The binder covered a patch of a DinB-like domain-containing protein from Bacteroidota, where aromatic side chains and a methionine lie among exposed backbone groups and a few charges. All structures and binding outcomes here were predicted by computer, not measured.

Target: MKKISKPDFTEFAMYYESYIEQVDTSISILDQLKSSAKELTALYKSLSEEQLRFRYAEGKWSMKDVLMHLIDVERVFAYRAMRFARMDRTPLPFFDENEFAKNAHADAIPVAKLLKEFNACRNLSVTFFNNLTAKQMLLTGIASNYSMSVRACAWIILGHHMHHRAVISERYLNS

Starting binder: REKLAFKPPPDDDAGPPAVLTPDNTKEFSAAQLKKAKKRAERQVEAFEKMKEKDDNQKDELKAYKALVKAIEKELA

Modelled complex:
């Protein structure tokens, strides 16, 4: 699979630094995107509906909300990456993840349908990035008024997944 | 019993983070501001080393410099 080298600091807003820095650099980004999706799918398939609707505190997301949030963020960053790869310099808007979660109503969706959507989204992302050249990975556009590169999008998708995977283990599955 | 061990980043319990700007530094703790200052300084250094910057990148550099200045004033 194509290598996606680490973005430089000028290729993402400082807000994303923690997502970038937690990524394991010894393993291909695309291999990690594939393996993390398989692992998350196995985890979610093993949970009861009660566990899937669990919120570790009042006002926090359910496990289903977290999965839908992973889908939404991946769509946004893959879309950004696609436009940047097409050399589109149109400034792209920010998004409000809480408003997205509030209006997604993820608890009403069967986990099998959520996982189907998640895996379709991940497979499209992996295929998209694997079709790019090294030069295309370096292309930069504008999102939320900050510079962002195609490769930064890939690293953010993975780092964001790993962040929420850690939250799941710490807050939702730790008894 | 833990099944998988990933440590969450700091401030995991915060809701969607307020975007730190020069105008809202009072909403953040000193620890958060010191961390943000170091990140902003890395951005300033990286942009200053670029041989050529487009207009958006010039604006980004100016914005990060203003943020460092506002944080220094708040922490003083």
């Amino acid at each position: 699979m194509k290598k996606i080298s680490k973005p430089d600091f000028t290729e993402f807003a400082m807000y994303y630094e923690s997502y970038i820095e937690q990524v394991d650099t010894s393993i291909s980004i695309l291999d990690q995107l594939k393996s993390s999706a398989k692992e998350l799918t196995a985890l979610y398939k093993s949970l009861s509906e009660e566990q899937l609707r669990f919120r570790y505190a009042e006002g926090k997301w359910s496990m289903k909300d977290v999965l839908m949030h992973l889908i939404d963020v991946e769509r946004v960053f893959a879309y950004r990456a696609m436009r940047f790869a097409r050399m589109d310099r149109t400034p792209l808007p920010f998004f409000d993840e809480n408003e997205f979660a509030k209006n997604a109503h993820a608890d009403a969706i069967p986990v099998a349908k959520l996982l189907k959507e998640f895996n379709a989204c991940r497979n499209l992302s992996v295929t998209f990035f694997n079709n790019l050249t090294a030069k295309q990975m370096l292309l930069t556009g504008i999102a939320s008024n900050y510079s962002m590169s195609v490769r930064a999008c890939a690293w953010i998708i993975l780092g964001h997944h790993m962040h929420h995977r850690a939250v799941i283990s710490e807050r939702y599955l730790n008894s | 019993r833990e099944k998988l061990a990933f440590k969450p980043p700091p401030d995991d319990d915060a809701g969607p983070p307020a975007v730190l700007t020069p105008d809202n530094t009072k909403e953040f703790s000193a620890a958060q501001l010191k961390k943000a200052k170091k990140r902003a300084e890395r951005q300033v250094e990286a942009f200053e080393k670029m041989k050529e910057k487009d207009d958006n990148q010039k604006d980004e550099l100016k914005a990060y410099k203003a943020l460092v200045k506002a944080i220094e004033k708040e922490l003083a």

The 76-residue binder laid its first helix against target F9, T10, M14 and E17, and its second against M14, I142, Y146 and S147. Its long N-terminal loop touched target Y15 and R171. Each step was made on the current lead, initially this design.

Predicted binding after E2H+R42L was sharply reduced. Binder position 2 made no steady contact either way. In the first helix, leucine 42 still lay against target F9 but gave up the arginine's salt bridge to E17, a plausible cost, and the binder shifted.

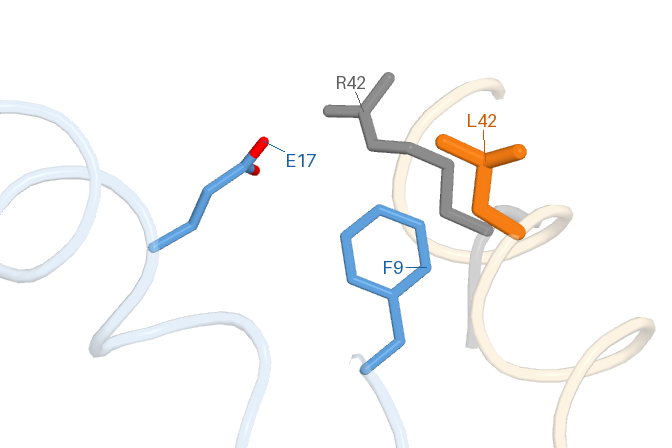
R42L beside target F9 and E17, with the old side chain gray, the new one orange and target residues blue. Dashes in these pictures mark polar contacts in a single prediction; the text follows the consensus of the predictions, so the two can differ.

A40W+F47T was worth a look, because it severely impaired modelled binding. In the first helix, A40 had grazed target M14 and F47 had rested on T10. The variant could not be placed reliably, so crowding by tryptophan and lost packing with threonine are only guesses.

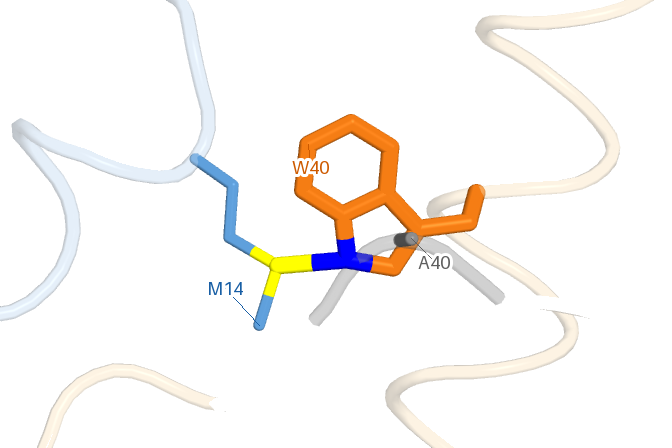
A40W beside target M14.

P16Y+Q43N strongly destabilized the predicted complex. The loop tyrosine gained packing against target Y15, but Q43 in the first helix had hydrogen-bonded to the backbone of target F9 and F12. Asparagine only brushed them, probably because its amide sits on a shorter arm.

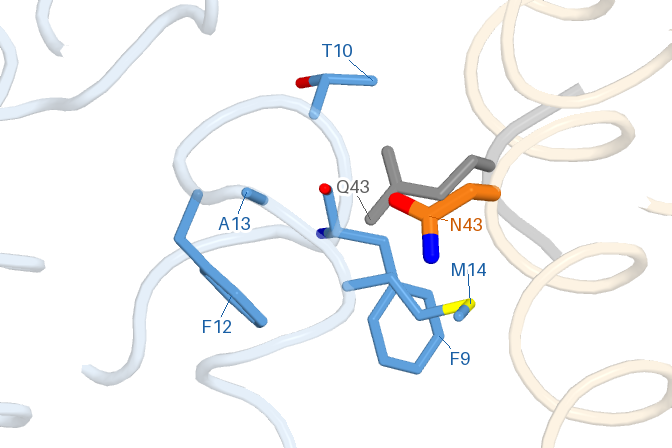
Q43N among target F9, F12 and M14.

The outcome of E2Q+F47Y was a large loss of predicted binding, with no dependable placement. Binder E2 had no steady partner, so suspicion fell on the hydroxyl added to the ring that had met target T10.

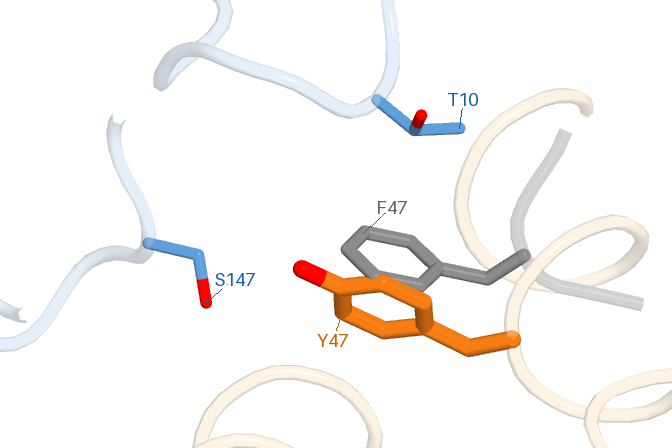
F47Y beside target T10 and S147.

With K7Q+R42E, the binder was expected to bind far less tightly, and its position became uncertain. Loop residue K7 had made no lasting contact. Glutamate 42 put a negative charge where arginine had paired with target E17, again suggesting that this bridge mattered.

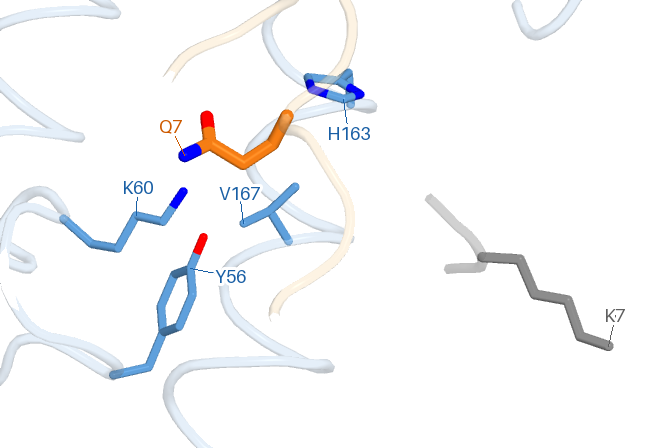
K7Q, laid onto the earlier design's pose, with target Y56, K60, H163 and V167.

Predicted binding after D13E+P17Y was essentially unchanged. Loop position 13 lost its salt bridge to target R171, and tyrosine 17 only skimmed Y15, where proline had packed. The binder shifted and brought its L4 against target Y146, perhaps in compensation. The starting design remained the current lead.

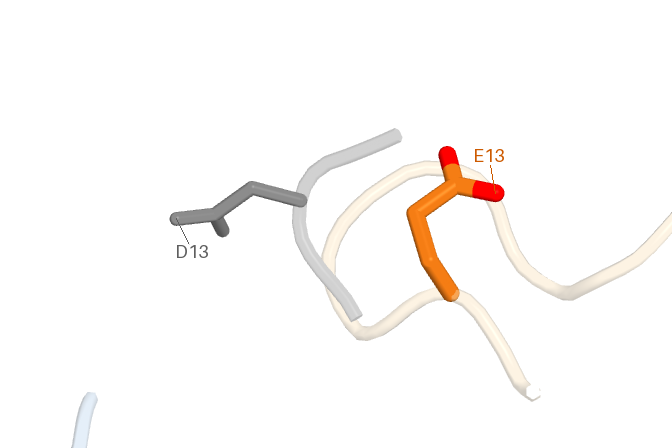
D13E, with the old binder laid onto the new pose and no target residue near enough to draw.

A46V+N56E deserved attention for greatly impairing computed binding. Binder A46 had lain at the edge of target F9 and T10, while N56, in the second helix, had leaned on I142. Without a trustworthy structure, added bulk and added charge were both possible culprits.

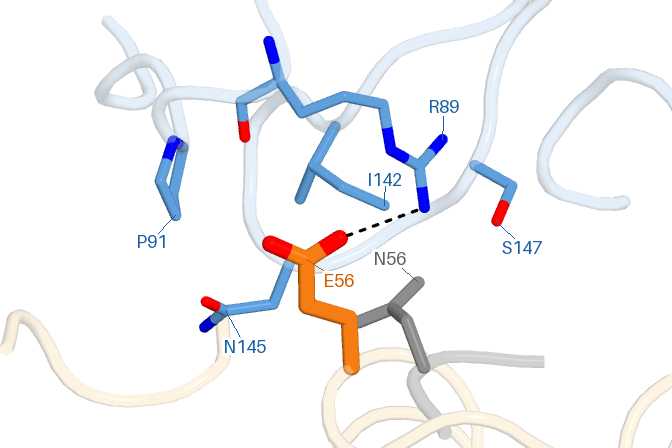
N56E among target R89, I142, N145 and S147.

F6W+D12W destabilized the modelled complex. Tryptophan 6 found target Y15, where phenylalanine had lacked a partner, while tryptophan 12 only grazed K60 and R171 as the binder moved. Removing a loop acid near these basic target residues may have outweighed the new packing.

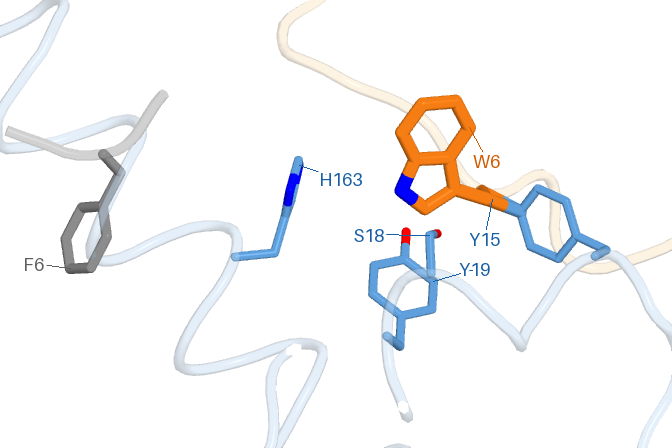
F6W near target Y15, S18, Y19 and H163, with the old binder laid onto the new pose.

The outcome of P10A+A14Q was a gain in predicted binding. Loop position 10 stayed free of steady contact, but glutamine 14 reached what alanine had not, packing against target Y56 and W61 and hydrogen-bonding to Y172 and the W61 backbone. The binder shifted, and its D12 paired with target K60. A long side chain with a polar tip seemed to suit this aromatic site, though removing the proline may also have helped. Both changes were carried forward in the current lead.

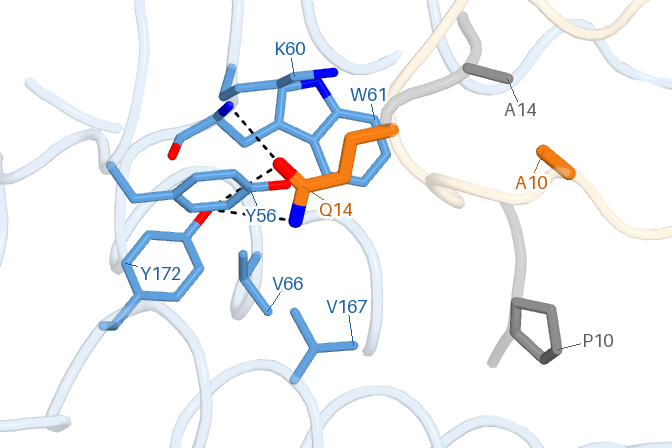
A14Q and P10A with target Y56, K60, W61 and Y172, the old binder laid onto the new pose.

With F6Y+Q57H, the binder was expected to bind less tightly. In the current lead, F6 now nestled against target M14 and Y146, whereas tyrosine kept only a glancing contact with M14. Binder position 57 brushed target S147 either way, so a poorly accommodated hydroxyl was the likelier cause.

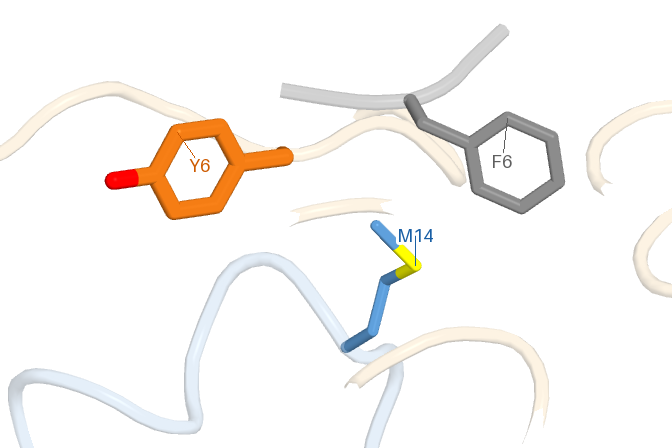
F6Y beside target M14, with the old binder laid onto the new pose.

Predicted binding after Q43I+A46E fell steeply, and no reliable arrangement emerged. Isoleucine cannot make the glutamine's side-chain hydrogen bonds to the backbone of target F9 and F12, and glutamate 46 added charge beside F9 and T10. Either could have hurt.

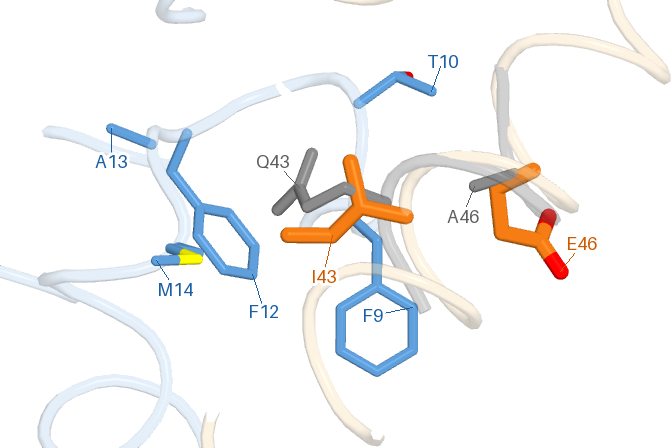
Q43I and A46E, laid onto the earlier design's pose, with target F9, T10, F12 and M14.

K7Q+E60W merited a look, because it badly impaired modelled binding. Binder position 7 kept its packing against target Y15. In the second helix, E60 had hydrogen-bonded to both the side chain and backbone of target S147, a job well suited to a carboxylate. Tryptophan stayed against Y146 and bonded to the N145 backbone, apparently a poor exchange.

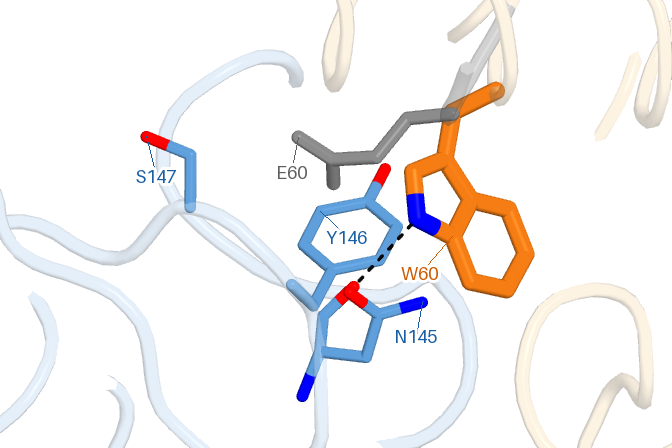
E60W beside target N145, Y146 and S147.

A5V+P8L strongly stabilized the predicted complex, and both changes joined the current lead. Valine 5 kept the alanine's backbone hydrogen bond to target Y146, and leucine 8, like proline, hardly met the target, so their own contacts did not explain the gain. Elsewhere, binder P9 settled against target Y15 and binder D13 bonded to Y19, suggesting a better-seated loop.

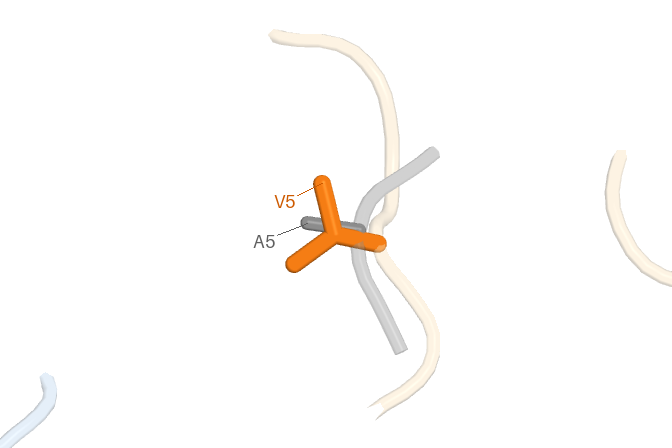
A5V, with no target residue near enough to draw.

The outcome of A10P+D13G was no real change in predicted binding, and neither change was kept. Binder position 10 lost only a faint touch on target H163. Glycine 13 gave up the aspartate's hydrogen bonds to target Y19 and H163 but reached H163 through its backbone, so that side chain appeared dispensable.

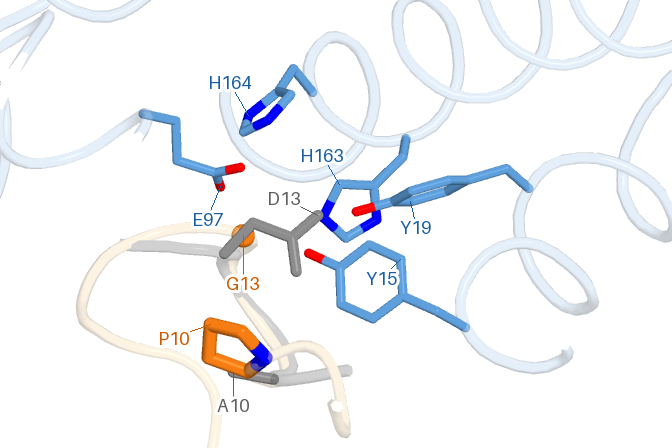
D13G and A10P with target Y15, Y19, H163 and H164.

With L8G+Y64D, the binder was expected to bind much less tightly and could not be positioned with confidence. Y64, in the second helix, had packed against target M14 and Y146 and bonded to the M14 backbone. Aspartate offers neither that reach nor that ring, and glycine 8 may also have slackened the loop.

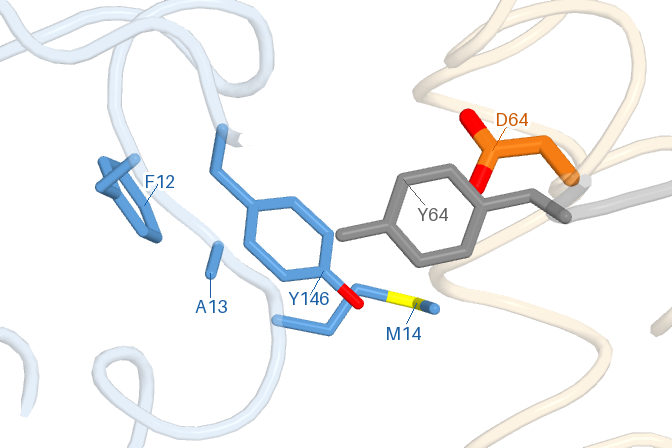
Y64D among target F12, A13, M14 and Y146.

Predicted binding after Q43W+E60H was greatly reduced. Tryptophan 43 retained the bonds to the backbone of target F9 and F12 and even broadened its packing. Histidine 60, like tryptophan there earlier, traded target S147 for the N145 backbone. That shared loss pointed to position 60, although the binder's loop also shed contacts with target Y15, Y19 and Y56.

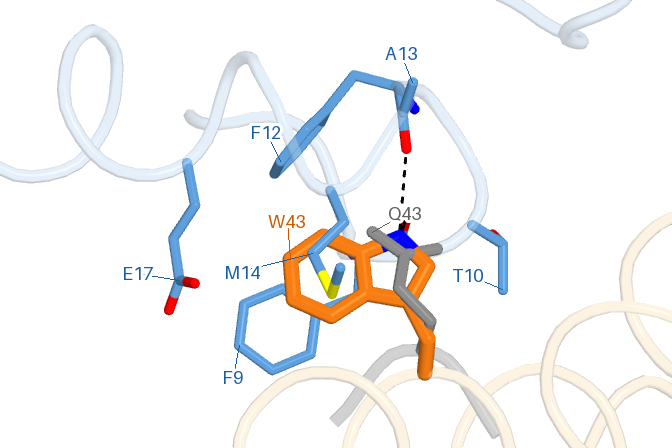
Q43W among target F9, F12, A13, M14 and E17.

D12Y+Q14M was worth examining, since it impaired computed binding. Tyrosine 12 left target Y56, K60 and V167 for E170 and R171, sacrificing the salt bridge. Methionine 14 packed against target W61, V66 and H164 but lacked the glutamine's hydrogen bonds. Packing seemed not to replace polar pairing here.

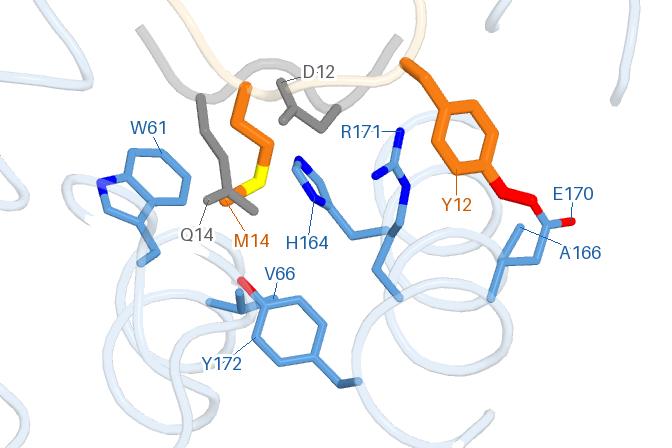
Q14M and D12Y with target W61, V66, H164, E170 and R171.

D12L+Y64I severely destabilized the modelled complex. Neither new side chain held a steady contact, so the binder lost both the aspartate's links to target Y56 and K60 and the tyrosine's hold on M14 and Y146. Hydrophobicity alone apparently did not suffice.

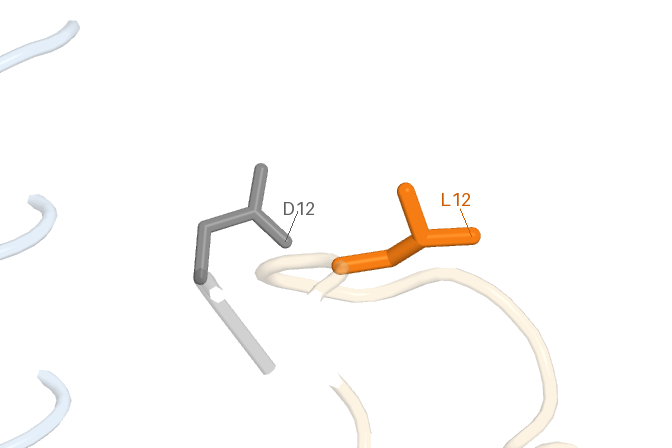
D12L, with the old binder laid onto the new pose and no target residue near enough to draw.

The best design overall carried A5V+P8L+P10A+A14Q. It was predicted to bind far better than the start, with a confidently modelled interface.

Its sequence: REKLVFKLPADDDQGPPAVLTPDNTKEFSAAQLKKAKKRAERQVEAFEKMKEKDDNQKDELKAYKALVKAIEKELA

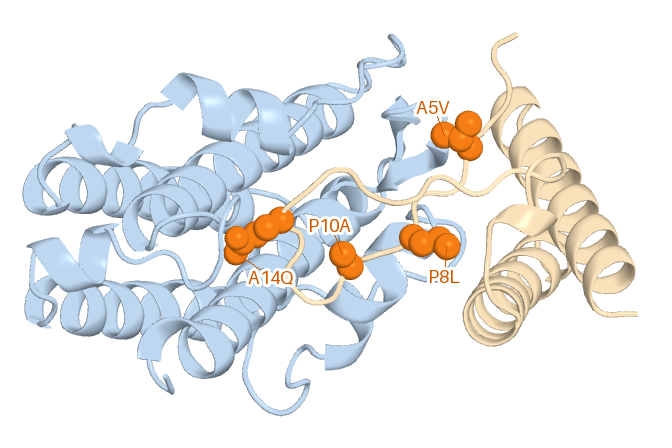
The whole final complex, with the target pale blue, the binder pale orange and side chains that differ from the start as orange spheres.

On the binder's helices, the predictions favored arginine at 42 for target E17, glutamine at 43 for the F9 and F12 backbone, phenylalanine at 47 against T10, glutamate at 60 for S147, and tyrosine at 64 against M14 and Y146. In the binder's loop, they favored phenylalanine at 6 against target M14, aspartate at 12 for K60 and Y56, and glutamine at 14 for W61 and Y172. Valine 5 and leucine 8 were favored as a pair, while positions 10 and 13 looked tolerant.

Because changes came in pairs, these individual preferences are inferences. Together they argued against removing the charges at binder positions 12, 42 and 60, adding hydroxyls to the contacting phenylalanines, or exchanging well-placed hydrogen bonds for bulk.